The surface this binder covers is a patch of strands and loops on a CUB domain-containing protein from the lancelet Branchiostoma floridae. The binder is a helical miniprotein of 72 residues, and each mutant is made from the running best. All structures and effects on binding described here come from computer prediction, not from experiments.

Target sequence: MSSVSCSNPAVLTGSSGNFTSPGYPGNYPNNARCSWLITVNSDKVVVIRFISFNLEYDSQCDYDSLTVHDGTNAAAPVLATLCGTSAGPVSTTGNNAFLLFTTDYSETESGFLATFTAEDPPRK

Starting binder, the first running best: QYNFSAAERAFKARMLKPLIAELEKRVAAERGPEAEISFAEYEPFVRERLRALGYGEEEIERFIAILREILQ

Here is the predicted structure of the unmutated complex.
């Protein structure tokens, strides 16, 4: 079964912005594989917040998931793997975040509307 | 038991530190600066704050595992 690609990856820059699952506010498609690379100023970190979030729930997020990576690509360390009906903020250690949204062959939900901001790194 | 990358561990520890500090400050004000706080007191407080921040229950369980490590 072929996957649906939203972009490869969508590149987002600046001090803030937003992004959504494909089809938002409508349901995201089956077999999606979408990615975003967020790059902010090198002295900042990326903070991602979700205004809305509804992905097919699974206790391990094995079906539909949004995975947030601390770096520029999917090989970078995972910060969170998200599904279900809510998601809290996620922050990176550096100025890059990479997100991968994958969905399986069935059952879809309304997806997400996310924001990012470039923020000062946490103090020690 | 969870597998945590160093990045996830660091991120979650950073989110937990202000919550830990908040409870410790409250307890010191209520019971004195030498009062000890059990894990049974930290856990529900942290869960409540994480829910308010929007974390889902599975993510909260990952946070609680790291909280347990921090407080060991």
């Amino acid at each position: 079964m072929s996957s649906v690609s939203c972009s490869n990856p969508a590149v987002l820059t600046g001090s803030s912005g937003n992004f959504t699952s494909p089809g938002y506010p409508g349901n995201y498609p089956n077999n999606a594989r979408c990615s975003w690379l967020i790059t902010v100023n090198s002295d900042k970190v990326v903070v991602i917040r979700f205004i809305s979030f509804n992905l097919e729930y699974d206790s391990q997020c094995d079906y539909d998931s949004l995975t947030v990576h601390d770096g520029t690509n999917a090989a970078a360390p995972v910060l969170a793997t998200l599904c279900g009906t809510s998601a809290g903020p996620v922050s990176t250690t550096g100025n890059n975040a990479f997100l991968l949204f994958t969905t399986d062959y069935s059952e879809t939900e309304s997806g997400f509307l996310a924001t990012f901001t470039a923020e000062d790194p946490p103090r020690k | 038991q969870y597998n945590f990358s160093a990045a996830e561990r660091a991120f979650k520890a950073r989110m937990l530190k202000p919550l830990i500090a908040e409870l410790e400050k409250r307890v010191a004000a209520e019971r004195g600066p030498e009062a000890e706080i059990s894990f049974a007191e930290y856990e529900p407080f942290v869960r409540e704050r994480l829910r308010a921040l929007g974390y889902g229950e599975e993510e909260i369980e990952r946070f609680i595992a790291i909280l347990r490590e921090i407080l060991q």

## Mutant 1

The binder takes arginine in place of Ala7, which rests against target Asp70 and Pro77, and methionine in place of Glu59, which grazes target residues 79 to 82. What verdict describes the predicted effect on binding?

Decline, and a steep one. The mutant finds no reliable position on the target. Arginine may be too long for alanine's niche, though methionine could share the blame.

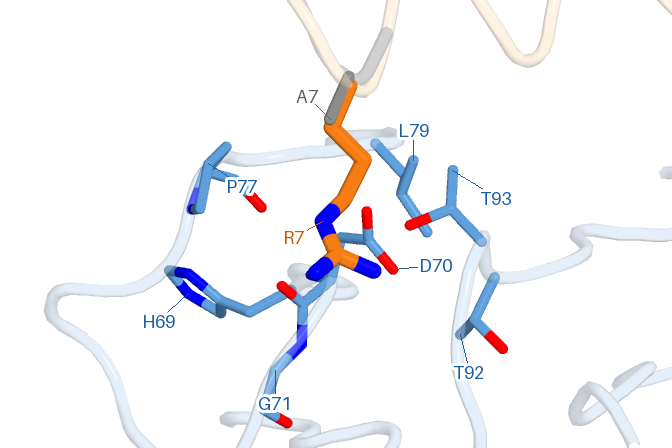
Arginine in place of Ala7, overlaid on the earlier pose near target Asp70 and Pro77, with the old side chain gray, the new one orange and target residues blue. In every panel, a dashed line is a polar contact in that particular model; the text counts only contacts that most of the models share.

## Mutant 2

Isoleucine goes in place of Ala10, which has no lasting contact, and tyrosine in place of Glu58, which lies against target Tyr57 and Ser59 and hydrogen-bonds to the former. If built, would this mutant be expected to outbind the running best?

Most likely, yes, and both changes carry forward. Tyr58 settles against target Gln60 and Thr81, while binder Glu59 gains a hydrogen bond to Thr81's backbone. Ile10 makes no lasting contact, so the ring's broad face is the likelier, though unproven, cause.

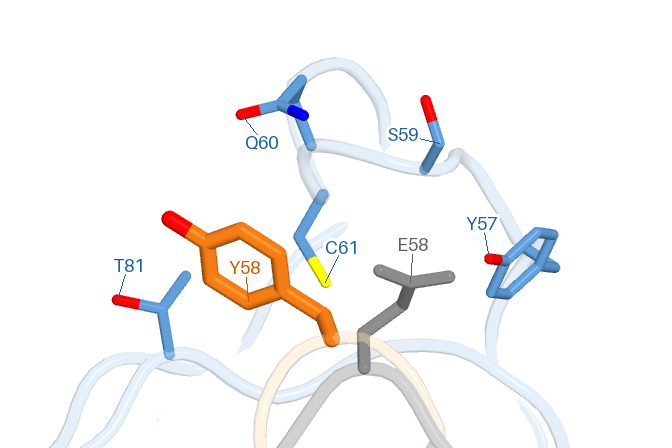
Tyrosine in place of Glu58, with target Tyr57, Ser59, Gln60 and Thr81.

## Mutant 3

Is lysine in place of Ala13, which has no regular target partner, tolerated alongside glutamate in place of Tyr58, which meets target Gln60 and Thr81?

No, much of the predicted affinity is lost, and the binder's placement becomes uncertain. Removing the ring plausibly matters, but lysine's effect cannot be separated out.

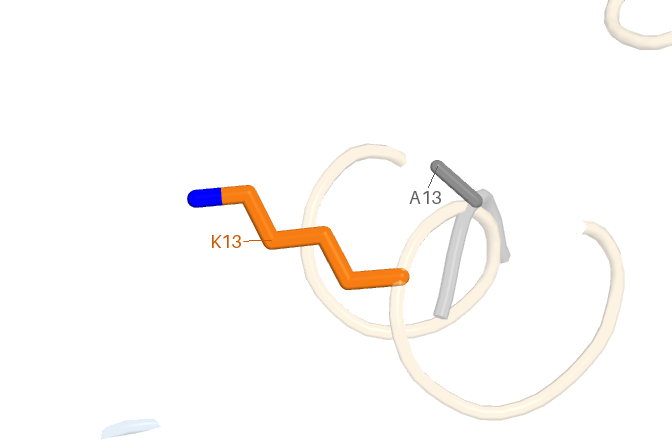
Lysine in place of Ala13, overlaid on the earlier pose, with no target residue close enough to draw.

## Mutant 4

Valine goes in place of Glu8, which brushes target Val78 and Leu79, and lysine in place of Arg14, which leans on target Pro122. Does the modelled binder hold on more tightly?

Seemingly not; its grip loosens sharply, and no dependable pose emerges. The old contacts explain little, although valine's low helix propensity could unsettle the first helix.

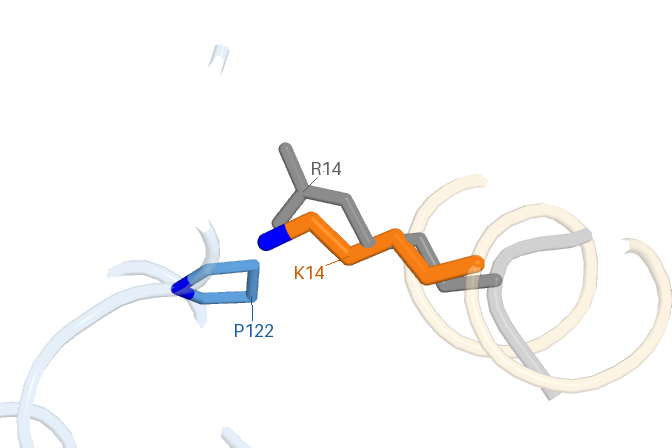
Lysine in place of Arg14, overlaid on the earlier pose beside target Pro122.

## Mutant 5

This mutant has arginine in place of Met15, which skims target Pro89, and glutamate in place of Tyr58, the neighbor of target Gln60 and Thr81. What happens to predicted binding?

Decline, a large one, with no trustworthy placement. Glu58 is shared with mutant 3, which casts suspicion on it, though both mutants also add a positive charge to the first helix.

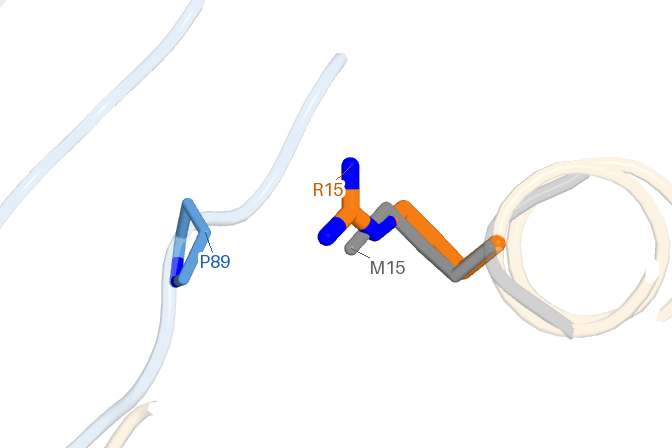
Arginine in place of Met15, overlaid on the earlier pose beside target Pro89.

## Mutant 6

Phenylalanine goes in place of Ser5, a loop residue just reaching target Pro77 and Val78, and threonine in place of Arg14, which lies against target Pro122. Would this be expected to beat the running best at binding?

Probably not; it would fall short. Yet Phe5 and binder Ala7 meet target Pro77, binder Phe11 reaches target Leu79, and Thr14 keeps Pro122. These contacts do not explain the loss.

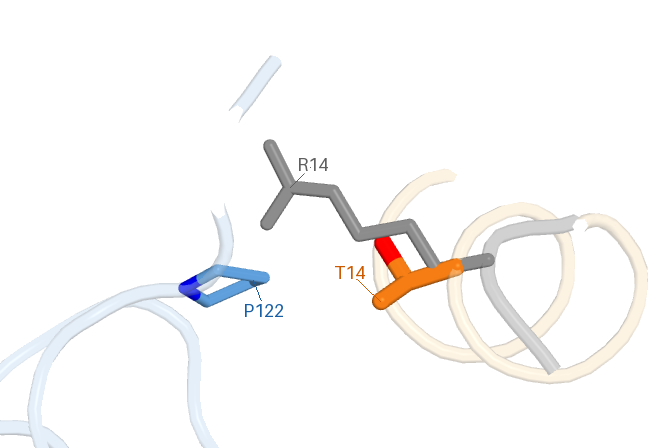
Threonine in place of Arg14, beside target Pro122.

## Mutant 7

Can the binder accept tryptophan in place of Arg14, against target Pro122, and phenylalanine in place of Met15, at the edge of target Pro89, without losing predicted affinity?

No, the computed loss is large. Each ring touches the corresponding proline, but binder Tyr58 leaves target Thr81. The added bulk may shift the binder enough to disturb its third helix.

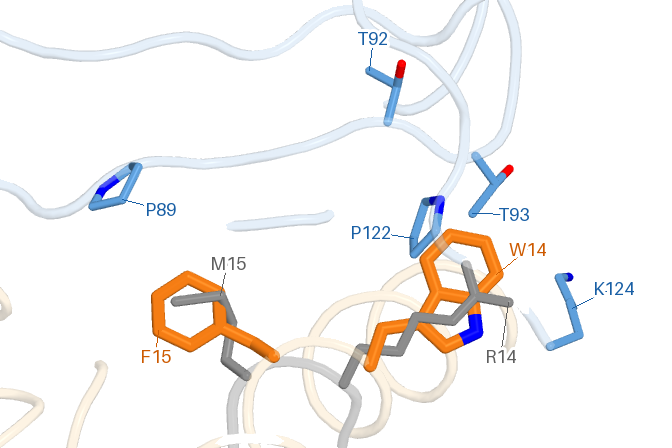
Tryptophan in place of Arg14 and phenylalanine in place of Met15, with target Pro89 and Pro122.

## Mutant 8

Valine goes in place of Ala7, against target Asp70, leucine in place of Gly54, and glutamine in place of Tyr55. Gly54's backbone hydrogen-bonds to target Ser86, Ala87 and Gly88, while Tyr55 covers target Gly88 and Pro89 and bonds to the proline's backbone. Is the predicted hold tighter?

Seemingly not; it is far looser, with no convincing pose. Glycine may permit a close backbone approach that leucine obstructs, and glutamine offers no ring to the proline. Any of the three changes could be responsible.

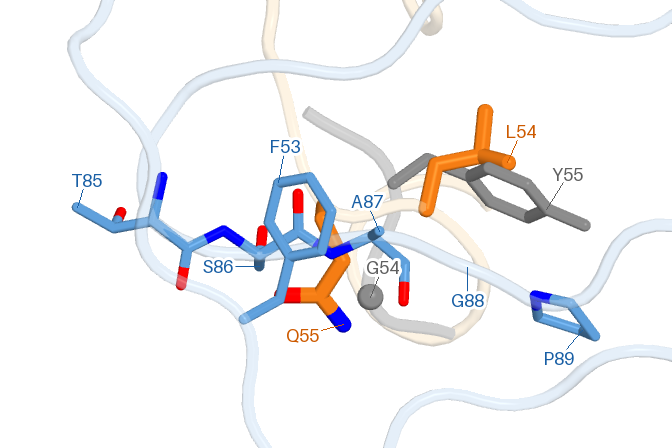
Leucine in place of Gly54 and glutamine in place of Tyr55, overlaid on the earlier pose near target Ser86 through Pro89.

## Mutant 9

The changes are methionine in place of Lys12, which hydrogen-bonds to target Leu79's backbone, serine in place of Gly54, bonded to target residues 86 to 88, and tryptophan in place of Tyr58, against target Gln60 and Thr81. Which word sums up the computed effect on binding?

Decline, and a severe one, leaving the pose unresolved. Methionine's side chain cannot donate lysine's hydrogen bond, and serine or tryptophan may crowd the interface. None is tested alone.

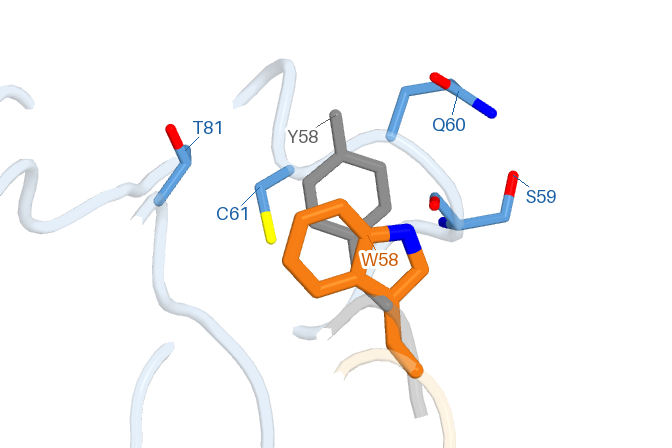
Tryptophan in place of Tyr58, with target Ser59, Gln60, Cys61 and Thr81.

## Mutant 10

Threonine goes in place of Phe11, which covers target Pro89, Val90 and Ser91, and valine in place of Arg14, against target Pro122. Glutamine goes in place of Glu59, which touches target Ala80 and bonds to Thr81's backbone. Would this mutant be predicted to outbind the running best?

Most likely, yes, and all three changes are kept. Gln59 lies against target Leu82 and Ala87 and hydrogen-bonds to Gly88's backbone. Val14 retains Pro122, Thr11 makes only glancing contact, and binder Tyr55 loses its bond to Pro89. A neutral amide may suit this uncharged spot better than a carboxylate, though the smaller side chains could also help.

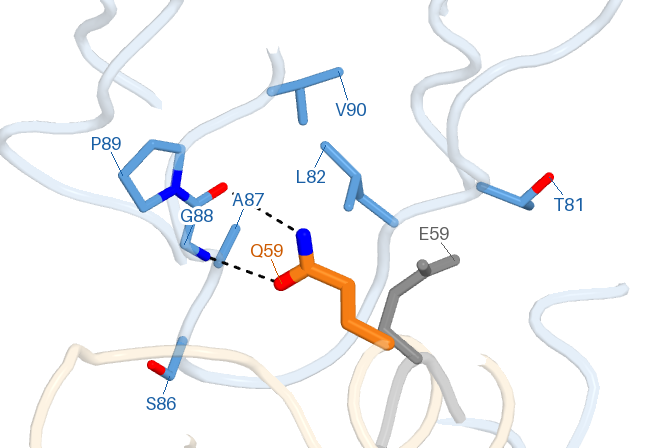
Glutamine in place of Glu59, with target Leu82, Ala87 and Gly88.

## Mutant 11

Serine goes in place of Thr11, which brushes target Leu79 and residues 91 to 93, and arginine in place of Tyr58, now spanning target Ser59, Gln60, Cys61 and Thr81. Is the pair tolerated without loss of affinity?

Yes, and predicted affinity even improves, making this the running best. Ser11 hydrogen-bonds to the backbone of target Ser91, and Arg58 to those of target Ser59 and Thr81 while touching Cys61. Binder Ile10 reaches target Thr93 and binder Tyr55 regains its bond, although binder Ser5 and Glu8 lose contacts. Both new side chains probably help by satisfying exposed backbone groups.

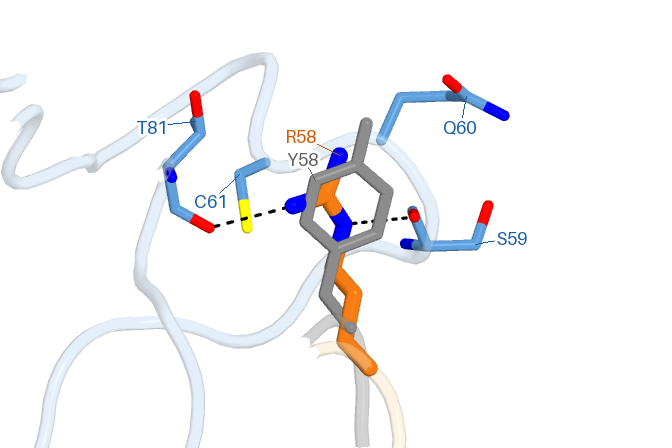
Arginine in place of Tyr58, with target Ser59, Cys61 and Thr81.

## Mutant 12

Phenylalanine goes in place of Ser11, bonded to target Ser91, and glutamate in place of Gln59, which meets target Leu82 and Ala87 and bonds to Gly88. Does the modelled grip tighten?

Seemingly not; it loosens. Phe11 covers target Pro89, Val90 and Ser91, and Glu59 keeps Leu82, but both hydrogen bonds vanish. The ring's extra contact apparently cannot make up for them.

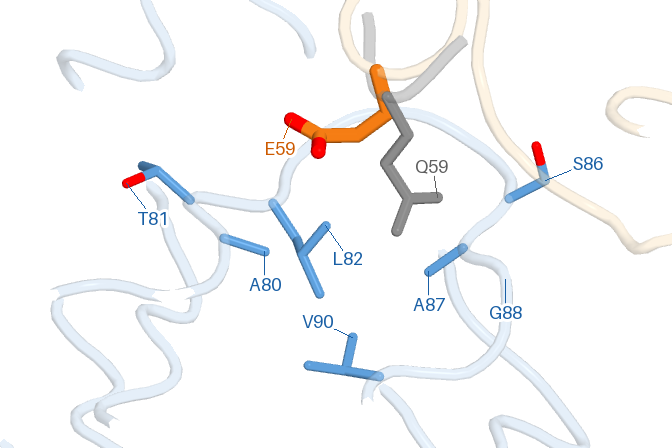
Glutamate in place of Gln59, with target Leu82, Ala87 and Gly88.

## Mutant 13

Here phenylalanine in place of Ser11, the partner of target Ser91, accompanies arginine in place of Val14, against target Pro122. How does predicted binding respond?

Decline, by a wide margin. Phe11 touches target Val90 and Ser91 without the hydrogen bond, Arg14 keeps Pro122, and binder Ala7 leaves target Pro77. Larger side chains may displace the first helix.

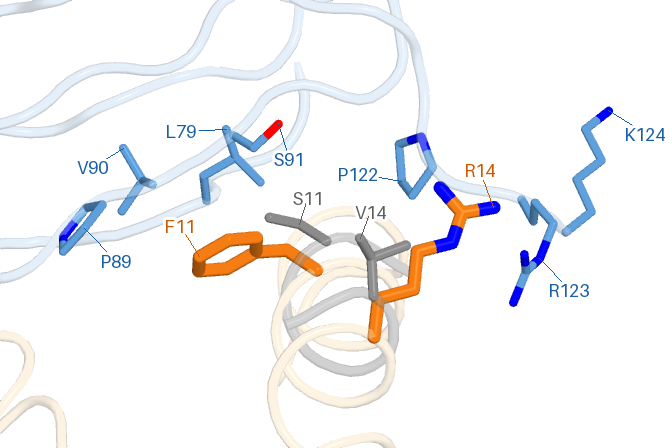
Phenylalanine in place of Ser11 and arginine in place of Val14, with target Val90, Ser91 and Pro122.

## Mutant 14

With arginine in place of Val14, beside target Pro122, and glutamine in place of Glu57, which has no lasting contact, would the mutant be expected to bind better than the running best?

Probably not; they would be about even, so the running best stays. Arg14 still meets Pro122, and Gln57 finds no partner. Arginine seems acceptable here, perhaps because its hydrocarbon stem can stand in for valine, unless Gln57 masks a cost.

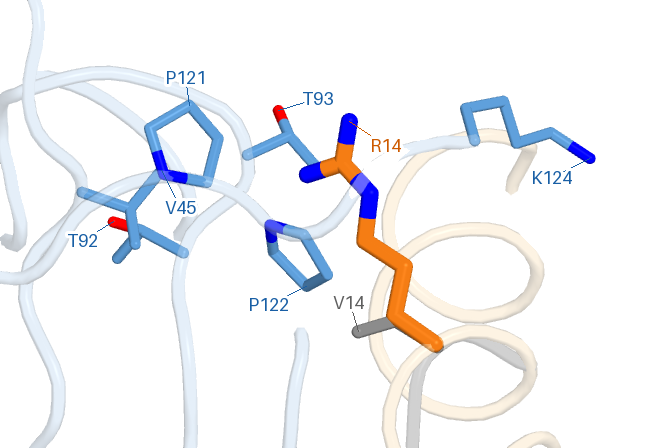
Arginine in place of Val14, with target Thr93 and Pro122.

## Mutant 15

Does predicted affinity survive arginine in place of Val14, against target Pro122, together with glutamate in place of Gln59, which engages target Leu82, Ala87 and Gly88?

No, it is predicted to drop steeply. Arg14 keeps Pro122 and binder Met15 gains target Pro89, but Glu59 only skims target residues 79 to 82. Given mutant 14, glutamate is the likelier cause, since it cannot donate a hydrogen bond to a backbone carbonyl as glutamine can.

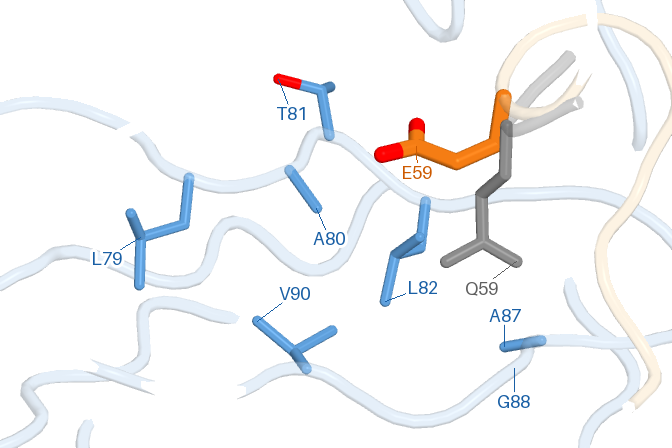
Glutamate in place of Gln59, with target Thr81, Leu82, Ala87 and Gly88.

## Mutant 16

This mutant combines phenylalanine in place of Ser11, bonded to target Ser91, arginine in place of Val14, against target Pro122, and glutamine in place of the unengaged Glu57. Is a firmer hold predicted?

Seemingly not; the grip weakens. Phe11 meets target Leu79, Val90 and Ser91, but its position's hydrogen bond is gone, as is the one from binder Lys12 to Leu79. Only Phe11 separates this from mutant 14, so the loss traces to that change, probably through its bulk and missing hydroxyl.

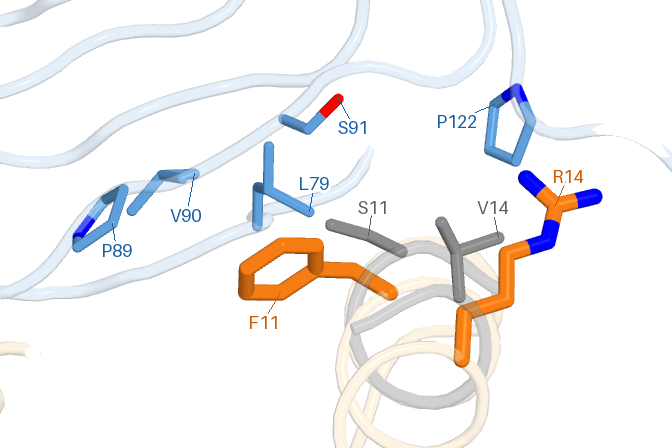
Phenylalanine in place of Ser11 and arginine in place of Val14, with target Leu79, Ser91 and Pro122.

## Mutant 17

Aspartate goes in place of Ser5, which grazes target Pro77 and Val78, and glutamine in place of Glu8, which grazes target Val78 and Leu79. What verdict fits the predicted change in binding?

Decline, a large one, with no credible pose. Such faint contacts do not explain it, though these residues may help steady the start of the helix.

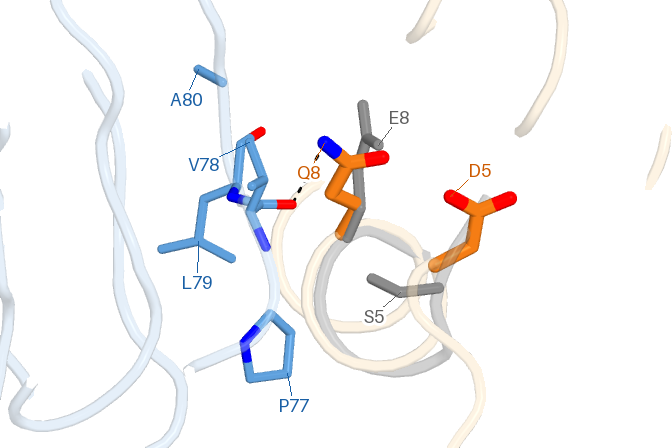
Aspartate in place of Ser5 and glutamine in place of Glu8, overlaid on the earlier pose near target Pro77, Val78 and Leu79.

## What the target wants

The overall best is mutant 11, which has a confidently modelled interface and is predicted to bind far better than the start. It carries Ile10, Ser11, Val14, Arg58 and Gln59.

Final binder: QYNFSAAERISKAVMLKPLIAELEKRVAAERGPEAEISFAEYEPFVRERLRALGYGERQIERFIAILREILQ

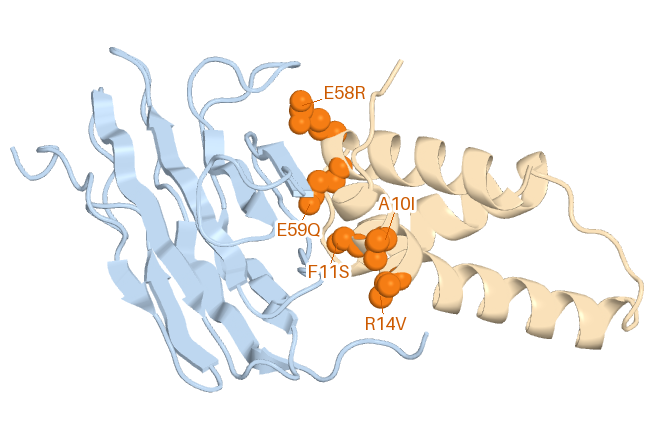
The final complex, with the target pale blue, the binder pale orange and side chains that differ from the start as orange spheres.

The predictions favor hydrogen bonds to the target's backbone: a small hydroxyl side chain at binder position 11 for Ser91, lysine at 12 for Leu79, arginine at 58 for Ser59 and Thr81, and a neutral amide at 59 for Gly88. They also favor keeping binder Gly54 and Tyr55 against target Gly88 and Pro89. Modest nonpolar side chains complete the interface, with binder Ala7 on target Asp70 and Pro77, Ile10 on Thr93, and Val14 on Pro122, where arginine can also fit.

The clearest thing to avoid is phenylalanine at binder position 11, followed by glutamate at 58 or 59. Larger residues at 7, 15 or 54 and changes at 5 or 8 are also disfavored in the predictions, although each appears only alongside other changes.